The starting design was a nanobody of 120 residues that had no reliably modelled position on its target, Mini-ribonuclease 3 from Cyanobacteriota. All structures and binding outcomes here came from computed predictions of the interface, and none was measured.

Target sequence: MDPVQIRSLSLEALAYLGDAVWELHVRTRVLLPPRRLQWLHGDTVACVRASAQAKLATCLSPHLTVEEADWLRRGRNAGGTVPRRLDPATYRLATAFEALLGYLFLADRDRLGVILHLCDEFQHHHGPDTPSPEA

Starting nanobody: EVQLVESGGRLVRTGGSLRLSCAASGLNISTYLMSWFRQAPGKEREVVADIIVNTGIAWHADFVKGRFTISRDNAKNTVYLQMNSLKPEDTAVYYCARFGGWGGATYSHWGQGTQVTVSS

The predicted pose of the binder on its target:
């Protein structure tokens, strides 16, 4: 997909794609070491919650290019309906995180790899005591 | 032409110091993670250190902490490995590589390597 086509995609379209990108990354990461299936599901849910994604977006901010930071800013400033059970700022920032991943998946998969590596470092900094983000 | 070129490997005595360089040409490294690997004879290749080039954020393997330091010069499109307090077990071919790869590949580009030999 060329750069003009990618920039024409809505924030919501990119977040739709980014949700799948993040989910696949998280599931791949929790497979090692081999674990019981119920533990894999629980670890995955903790990592993909909106509060976890919002925290990652905050941690990533100093490491982003100007263009990448613009996607986060656009997401934080987006209008639209927020689910009643979610804090609006958390929801919007989580959506912006997903849009960034969707953008990088289409635009630069090597850079996507770097961003995902950073996310792993922020969440799993030495062993099994992975912080559980609070909603 | 795209390449990563390591340099600076040589023979040094135990306790000595050495600085390796990895120069990139035809390849942007500034927004990417770069790594130093090493491979000793008969052993598997192992990661030594990582750096995100534009920010300077770095990680070091436990077996080199306090002795080796990864760094970079953005203007020269180059990463470095400063090696201090060298031991015979640090003898290996040292490689630099650019991290990449959603979808299976973990490192997209590799250098040819530079030999480091630490004598007793």
């Amino acid at each position: 997909m060329d750069p003009v086509q990618i920039r024409s995609l809505s924030l919501e379209a990119l977040a739709y794609l980014g949700d799948a990108v993040w989910e696949l990354h998280v599931r791949t990461r929790v497979l090692l070491p081999p674990r019981r299936l119920q533990w894999l599901h629980g670890d995955t849910v903790a990592c993909v919650r909106a509060s976890a994604q919002a925290k990652l977006a905050t941690c990533l901010s100093p490491h982003l290019t100007v263009e990448e930071a613009d996607w986060l800013r656009r997401g934080r400033n987006a209008g639209g309906t927020v689910p009643r059970r979610l804090d609006p700022a958390t929801y919007r920032l989580a959506t912006a995180f997903e849009a960034l991943l969707g953008y990088l998946f289409l635009a630069d998969r090597d850079r996507l790899g770097v961003i995902l590596h950073l996310c792993d470092e922020f969440q799993h900094h030495h062993g099994p005591d992975t912080p559980s983000p609070e909603a | 032409e795209v390449q990563l070129v390591e340099s600076g490997g040589r023979l040094v005595r135990t306790g000595g110091s050495l600085r390796l360089s990895c120069a990139a040409s035809g390849l942007n490294i500034s927004t990417y993670l770069m790594s130093w690997f090493r491979q000793a004879p008969g052993k598997e290749r192992e990661v030594v250190a990582d750096i995100i080039v534009n920010t300077g954020i770095a990680w070091h393997a436990d077996f080199v902490k306090g002795r080796f330091t990864i760094s970079r010069d953005n203007a020269k499109n180059t990463v470095y490995l400063q090696m201090n307090s060298l031991k015979p077990e640090d003898t290996a071919v040292y490689y630099c590589a650019r991290f990449g790869g959603w979808g299976g590949a973990t490192y997209s580009h590799w250098g040819q390597g530079t030999q480091v030999t630490v004598s007793s």

Residues are numbered sequentially along each chain, not by an antibody scheme. Each variant was made from, and compared with, the best design up to that point, called the template.

The first variant carried L33Q in CDR1, which was predicted to weaken binding. The mutation exchanged a hydrophobic side chain for a polar amide of similar size. Neither design could be placed on the target with confidence, so contacts could not explain the difference. The starting design remained the template.

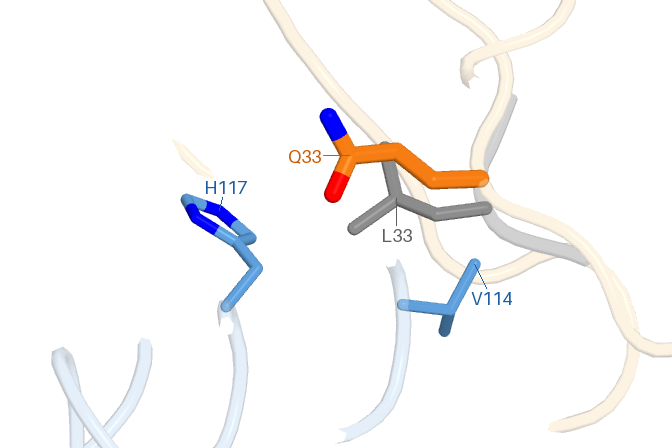
L33Q, with the old side chain in gray, the new one in orange and target residues V114 and H117 in blue. Throughout, dashed lines are the polar contacts of just the one model drawn; only those that persist from model to model count as bonds in the text.

W59K, in CDR2, was predicted to strengthen binding. With tryptophan the nanobody's placement had been uncertain, whereas the lysine formed a salt bridge with E121 on a target helix. A positive charge opposite that carboxylate probably helped to settle the nanobody in one orientation. This variant became the template.

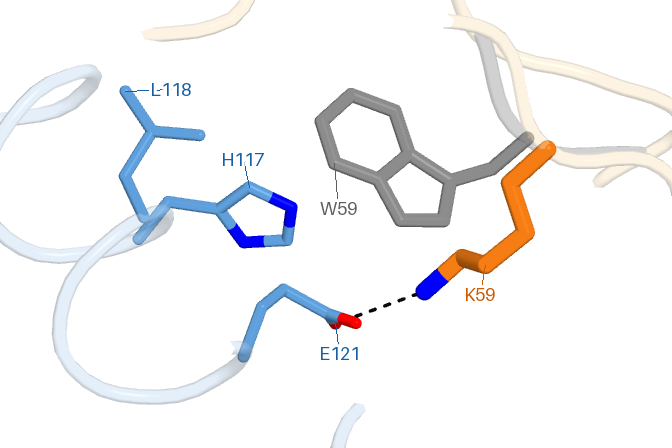
W59K, shown with target residues H117, L118 and E121.

In CDR3, W102P was predicted to weaken binding greatly. The tryptophan had rested against a hydrophobic patch formed by target residues V21, L24, F105, L112 and L116, and with proline no dependable arrangement of the complex emerged. Proline offers far less surface than an indole ring and also restricts the backbone, and either effect may have mattered. The template kept W102.

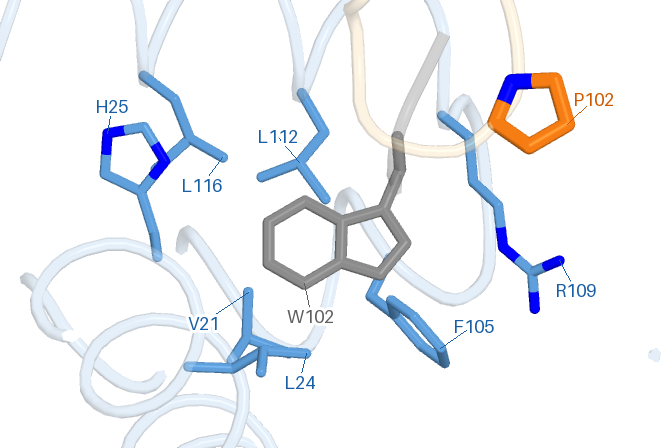
W102P among target residues V21, L24, H25, F105, R109, L112 and L116.

The next variant paired L33T in CDR1 with G101N in CDR3, and its predicted binding was much weaker. In the template, L33 lay against target H117, and the backbone of G101 formed a hydrogen bond with target D110. The variant had no clear placement. Lost hydrophobic surface or reduced loop flexibility could have been responsible, but the two mutations could not be separated, and neither was kept.

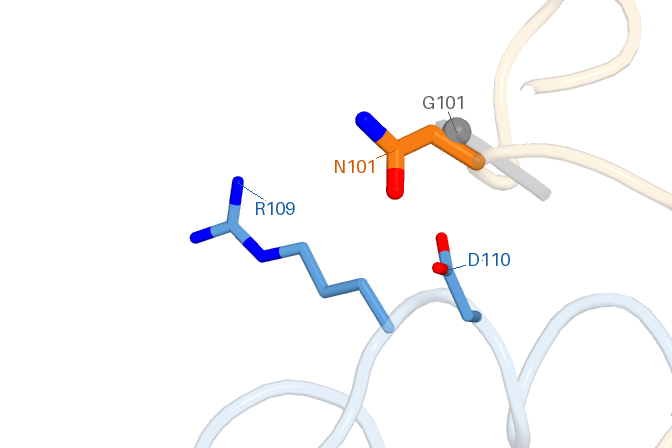
G101N beside target residues R109 and D110.

G100Y, in CDR3, was predicted to weaken binding. The glycine had only grazed target D110, yet with tyrosine the nanobody's position became uncertain. A residue with little contact can still matter, and this glycine may have allowed a loop shape or a close approach that a bulky ring prevented. The template was unchanged.

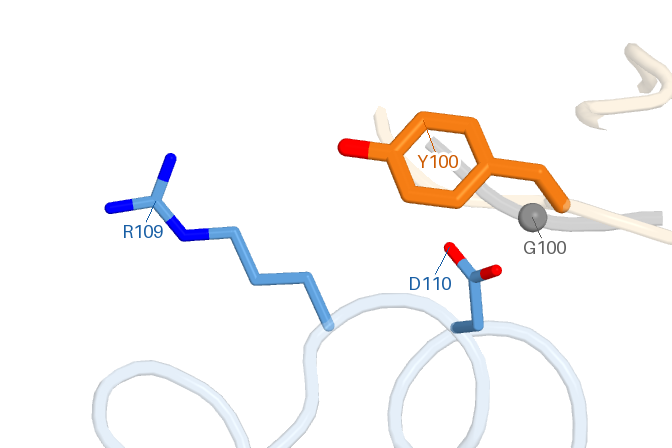
G100Y, with target residues R109 and D110.

With I52Y in CDR2, binding was predicted to strengthen greatly. The isoleucine had touched target L118, while the tyrosine reached both V114 and L118 and formed a hydrogen bond with E121. Tyrosine seemed well suited to this helix face, offering a ring to its hydrophobic residues and a hydroxyl to its acidic one. Elsewhere, binder N54 gained a hydrogen bond to the backbone of target H63 and binder W102 met target R109, although binder L33 lost contact with target H117. The mutation was carried forward.

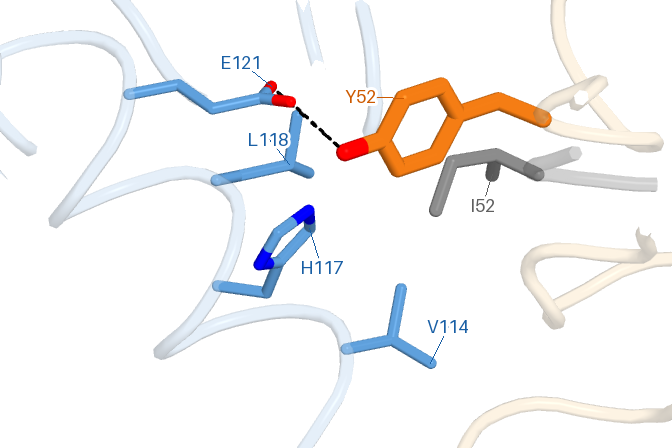
I52Y and target residues V114, H117, L118 and E121.

One variant changed all three loops, with T31V in CDR1, N54H in CDR2 and G103L in CDR3, and the combination was predicted to strengthen binding. V31 preserved the threonine's packing and backbone hydrogen bond with target R111, but not its contact with T65. H54 now touched target T65 and bonded to the backbone of L64, where the asparagine had bonded to that of H63. L103 reached target L24 and T28, whereas the glycine had made no consistent contact.

Binder Y32 also gained contact with target D108, as did binder L33 with target V114. Wider hydrophobic coverage next to binder W102 was a plausible contribution, but no single mutation could be credited. All three entered the template.

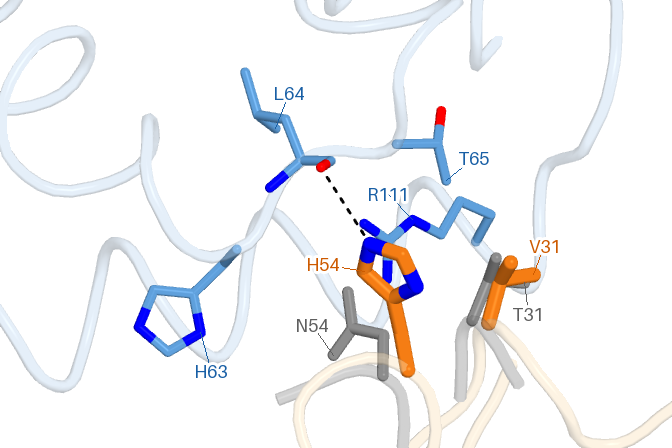
T31V and N54H, with target residues H63, L64, T65 and R111.

F99Q, in CDR3, was predicted to weaken binding sharply. The phenylalanine had lain across G113, V114 and H117 of the target helix, while the glutamine merely brushed these and D110. Contacts from binder L33 to target V114 and from binder H54 to target T65 disappeared too. A polar amide was probably a poor substitute for nonpolar surface here, and the variant was set aside.

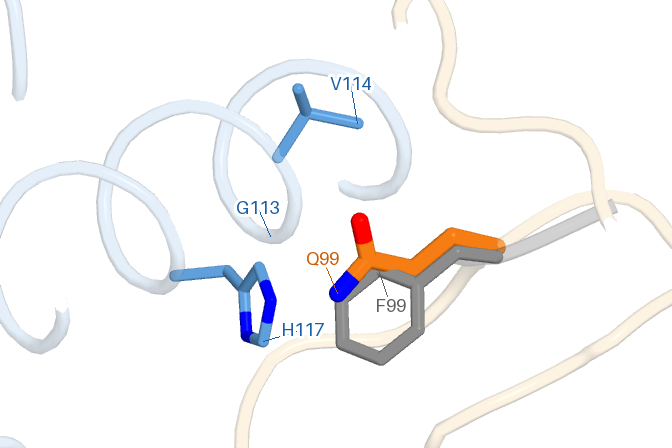
F99Q opposite target residues G113, V114 and H117.

For Y32Q in CDR1, the prediction was weaker binding. The tyrosine had formed a hydrogen bond with target D108 and nestled against D108, D110, R111 and V114, whereas the glutamine only skimmed V114. Binder Y52 gained packing with target E121, but binder F99 lost target G113 and V114. Glutamine can form hydrogen bonds, yet it apparently could not fill the space as the ring had. Y32 stayed.

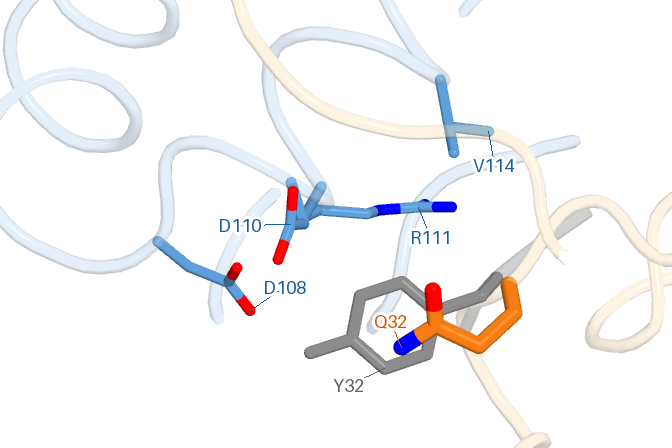
Y32Q, shown with target residues D108, D110, R111 and V114.

At the same position, Y32W was predicted to weaken binding greatly. The tryptophan made no lasting contact with the target, giving up both the packing and the hydrogen bond to target D108. Being aromatic was evidently not enough, perhaps because the larger double ring did not fit where tyrosine had. The template again kept Y32.

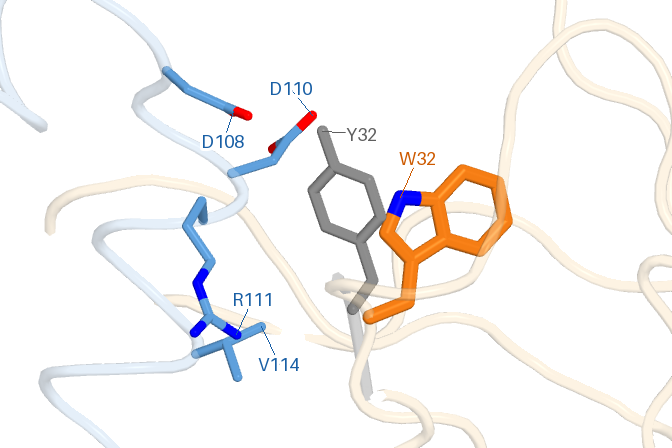
Y32W, shown with target residues D108, D110, R111 and V114.

V31L and Y32F in CDR1, together with F99Y in CDR3, were predicted to weaken binding by a wide margin. L31 retained the interactions with target R111 and added T65. F32 still met target D110, R111 and V114 but, lacking a hydroxyl, lost D108. Y99 kept only target H117 of the phenylalanine's partners. Binder L33 also parted from target V114, and binder H54 from target T65.

Removing a useful hydroxyl at one site and adding an awkward one at another could account for this, though the mutations were not isolated. None was kept, however conservative each looked in sequence.

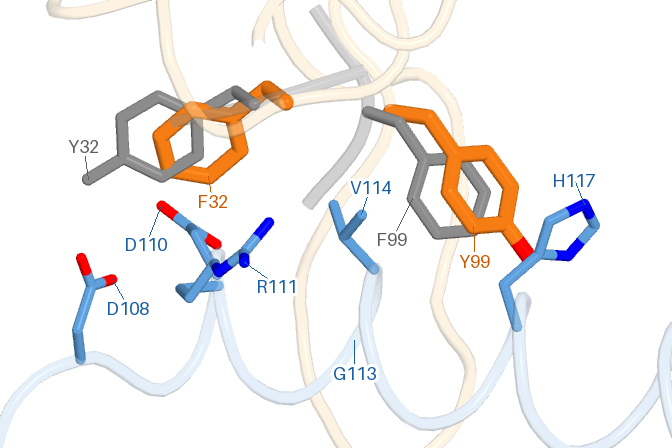
Y32F and F99Y among target residues D108, D110, R111, G113, V114 and H117.

Combining L33I in CDR1, T55L in CDR2 and W102R in CDR3 was predicted to weaken binding greatly. I33 held the leucine's contacts with target V114 and H117, and L55 rested on target H63, which the threonine had only brushed. R102, however, left the hydrophobic patch and just grazed target H25.

The nanobody shifted, gaining a hydrogen bond from its S108 to target D110 but losing the one from its G101 backbone, along with the contact between its H54 and target T65. A charged side chain in place of the hydrophobic tryptophan was the likeliest problem, although this variant could not establish that. The template stood.

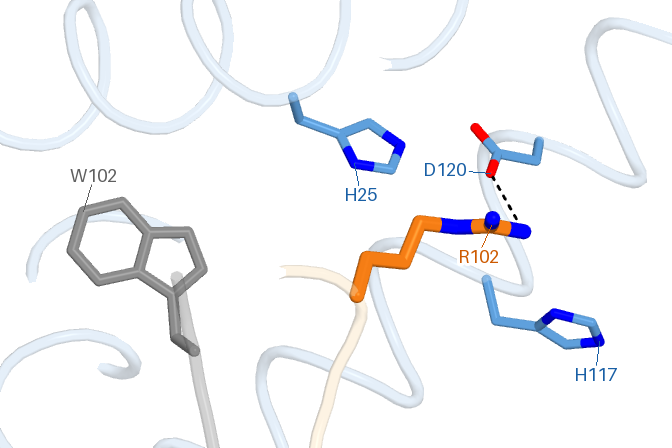
W102R with target residues H25, H117 and D120, the old binder laid onto the new pose.

Y52A, in CDR2, gave much weaker predicted binding. Alanine's methyl group had no stable contact to replace the tyrosine's packing against target V114 and L118 or its hydrogen bond to E121. Binder Y32 lost target V114, binder F99 lost target G113, and the hydrogen bond from binder H54 moved from the backbone of target L64 to H63. Comparing alanine, isoleucine and tyrosine suggested that this position benefited from reach and a polar tip. Y52 was retained.

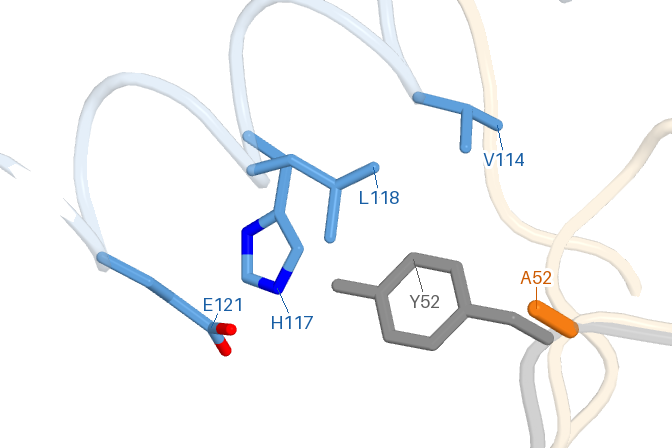
Y52A and target residues V114, H117, L118 and E121.

D50K in CDR2 and F99L in CDR3 were together predicted to strengthen binding. The aspartate had no regular partner on the target, whereas the lysine formed salt bridges with target E121 and D129 and a hydrogen bond with H117. L99 lost the phenylalanine's contact with target G113 but kept V114 and H117. Binder Y52 additionally met target H117, and binder Y107 met target D129.

Reversing a negative charge near two acidic residues offered a natural explanation, while leucine preserved nonpolar contact that glutamine and tyrosine had not. The share of each mutation remained unknown, and both joined the template.

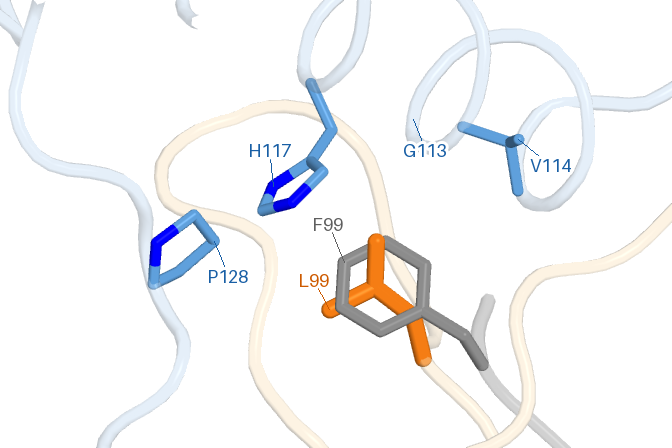
F99L, with target residues G113, V114, H117 and P128.

L33Q in CDR1, this time with Y107N in CDR3, was predicted to weaken binding severely. L33 had covered target V114 and H117, and Y107 had leaned on target D129. With both replaced by amides, the complex could no longer be modelled with confidence. This agreed with the earlier L33Q result, but Y107N could also have contributed. Neither was adopted.

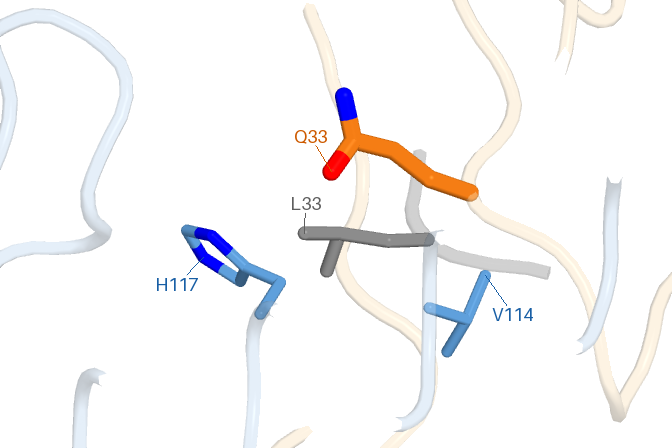
L33Q beside target residues V114 and H117.

A105P, in CDR3, was predicted to weaken binding. The alanine had only lightly touched target G113 and P128, and the proline had no persistent contact. Binder V31, L99 and W102 gained contacts with target T65, G113 and H25, respectively, while binder W102 lost target R109 and binder L103 lost target T28. Proline may have reshaped the loop, but these mixed changes did not clearly explain the outcome. The mutation was dropped.

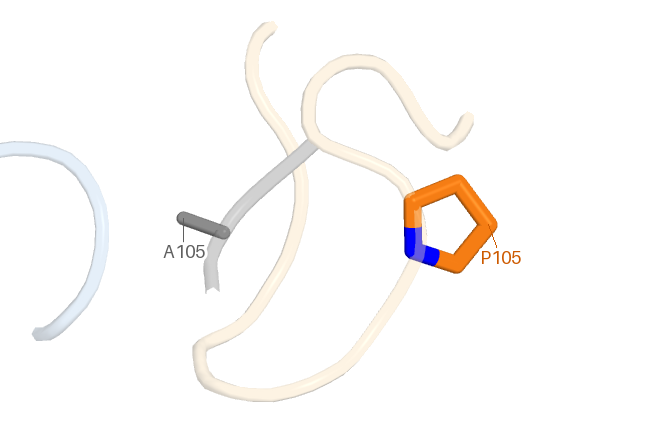
A105P, with the old binder laid onto the new pose and no target residue close enough to be drawn.

The best design overall was therefore the template carrying T31V, D50K, I52Y, N54H, W59K, F99L and G103L. It had a confidently modelled interface and was predicted to bind far more strongly than the starting design.

Final nanobody: EVQLVESGGRLVRTGGSLRLSCAASGLNISVYLMSWFRQAPGKEREVVAKIYVHTGIAKHADFVKGRFTISRDNAKNTVYLQMNSLKPEDTAVYYCARLGGWLGATYSHWGQGTQVTVSS

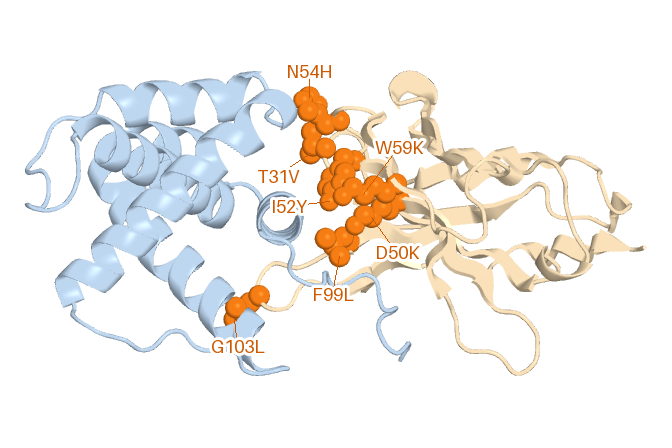
The whole final complex, with the target in pale blue, the binder in pale orange and side chains that differ from the start as orange spheres.

Taken together, the predictions favored a binder that covered the target helix bearing V114, H117 and L118, using nonpolar side chains at binder positions 33 and 99, both leucine in the best design, and tyrosine at 52. They favored positive charge near target E121 and D129, supplied by binder K59 and K50, though K50 was never tried alone. The hydrophobic patch around target V21, L24, F105, L112 and L116 was best served by binder W102, with L103 alongside it.

Around target D108, D110 and R111, the favored binder presented the ring and hydroxyl of Y32, backbone hydrogen bonds from V31 and G101, and a salt bridge from R98. At the edges, binder H54 and T55 met target H63 to T65, binder Y107 met target D129, and framework residues F37 and R45 met target P131.

The predictions disfavored glutamine at binder positions 33 and 99, a smaller side chain at 52, and every variant that replaced Y32 or W102. They also favored leaving the small CDR3 residues G100, G101 and A105 in place and keeping proline out of the positions tried in that loop.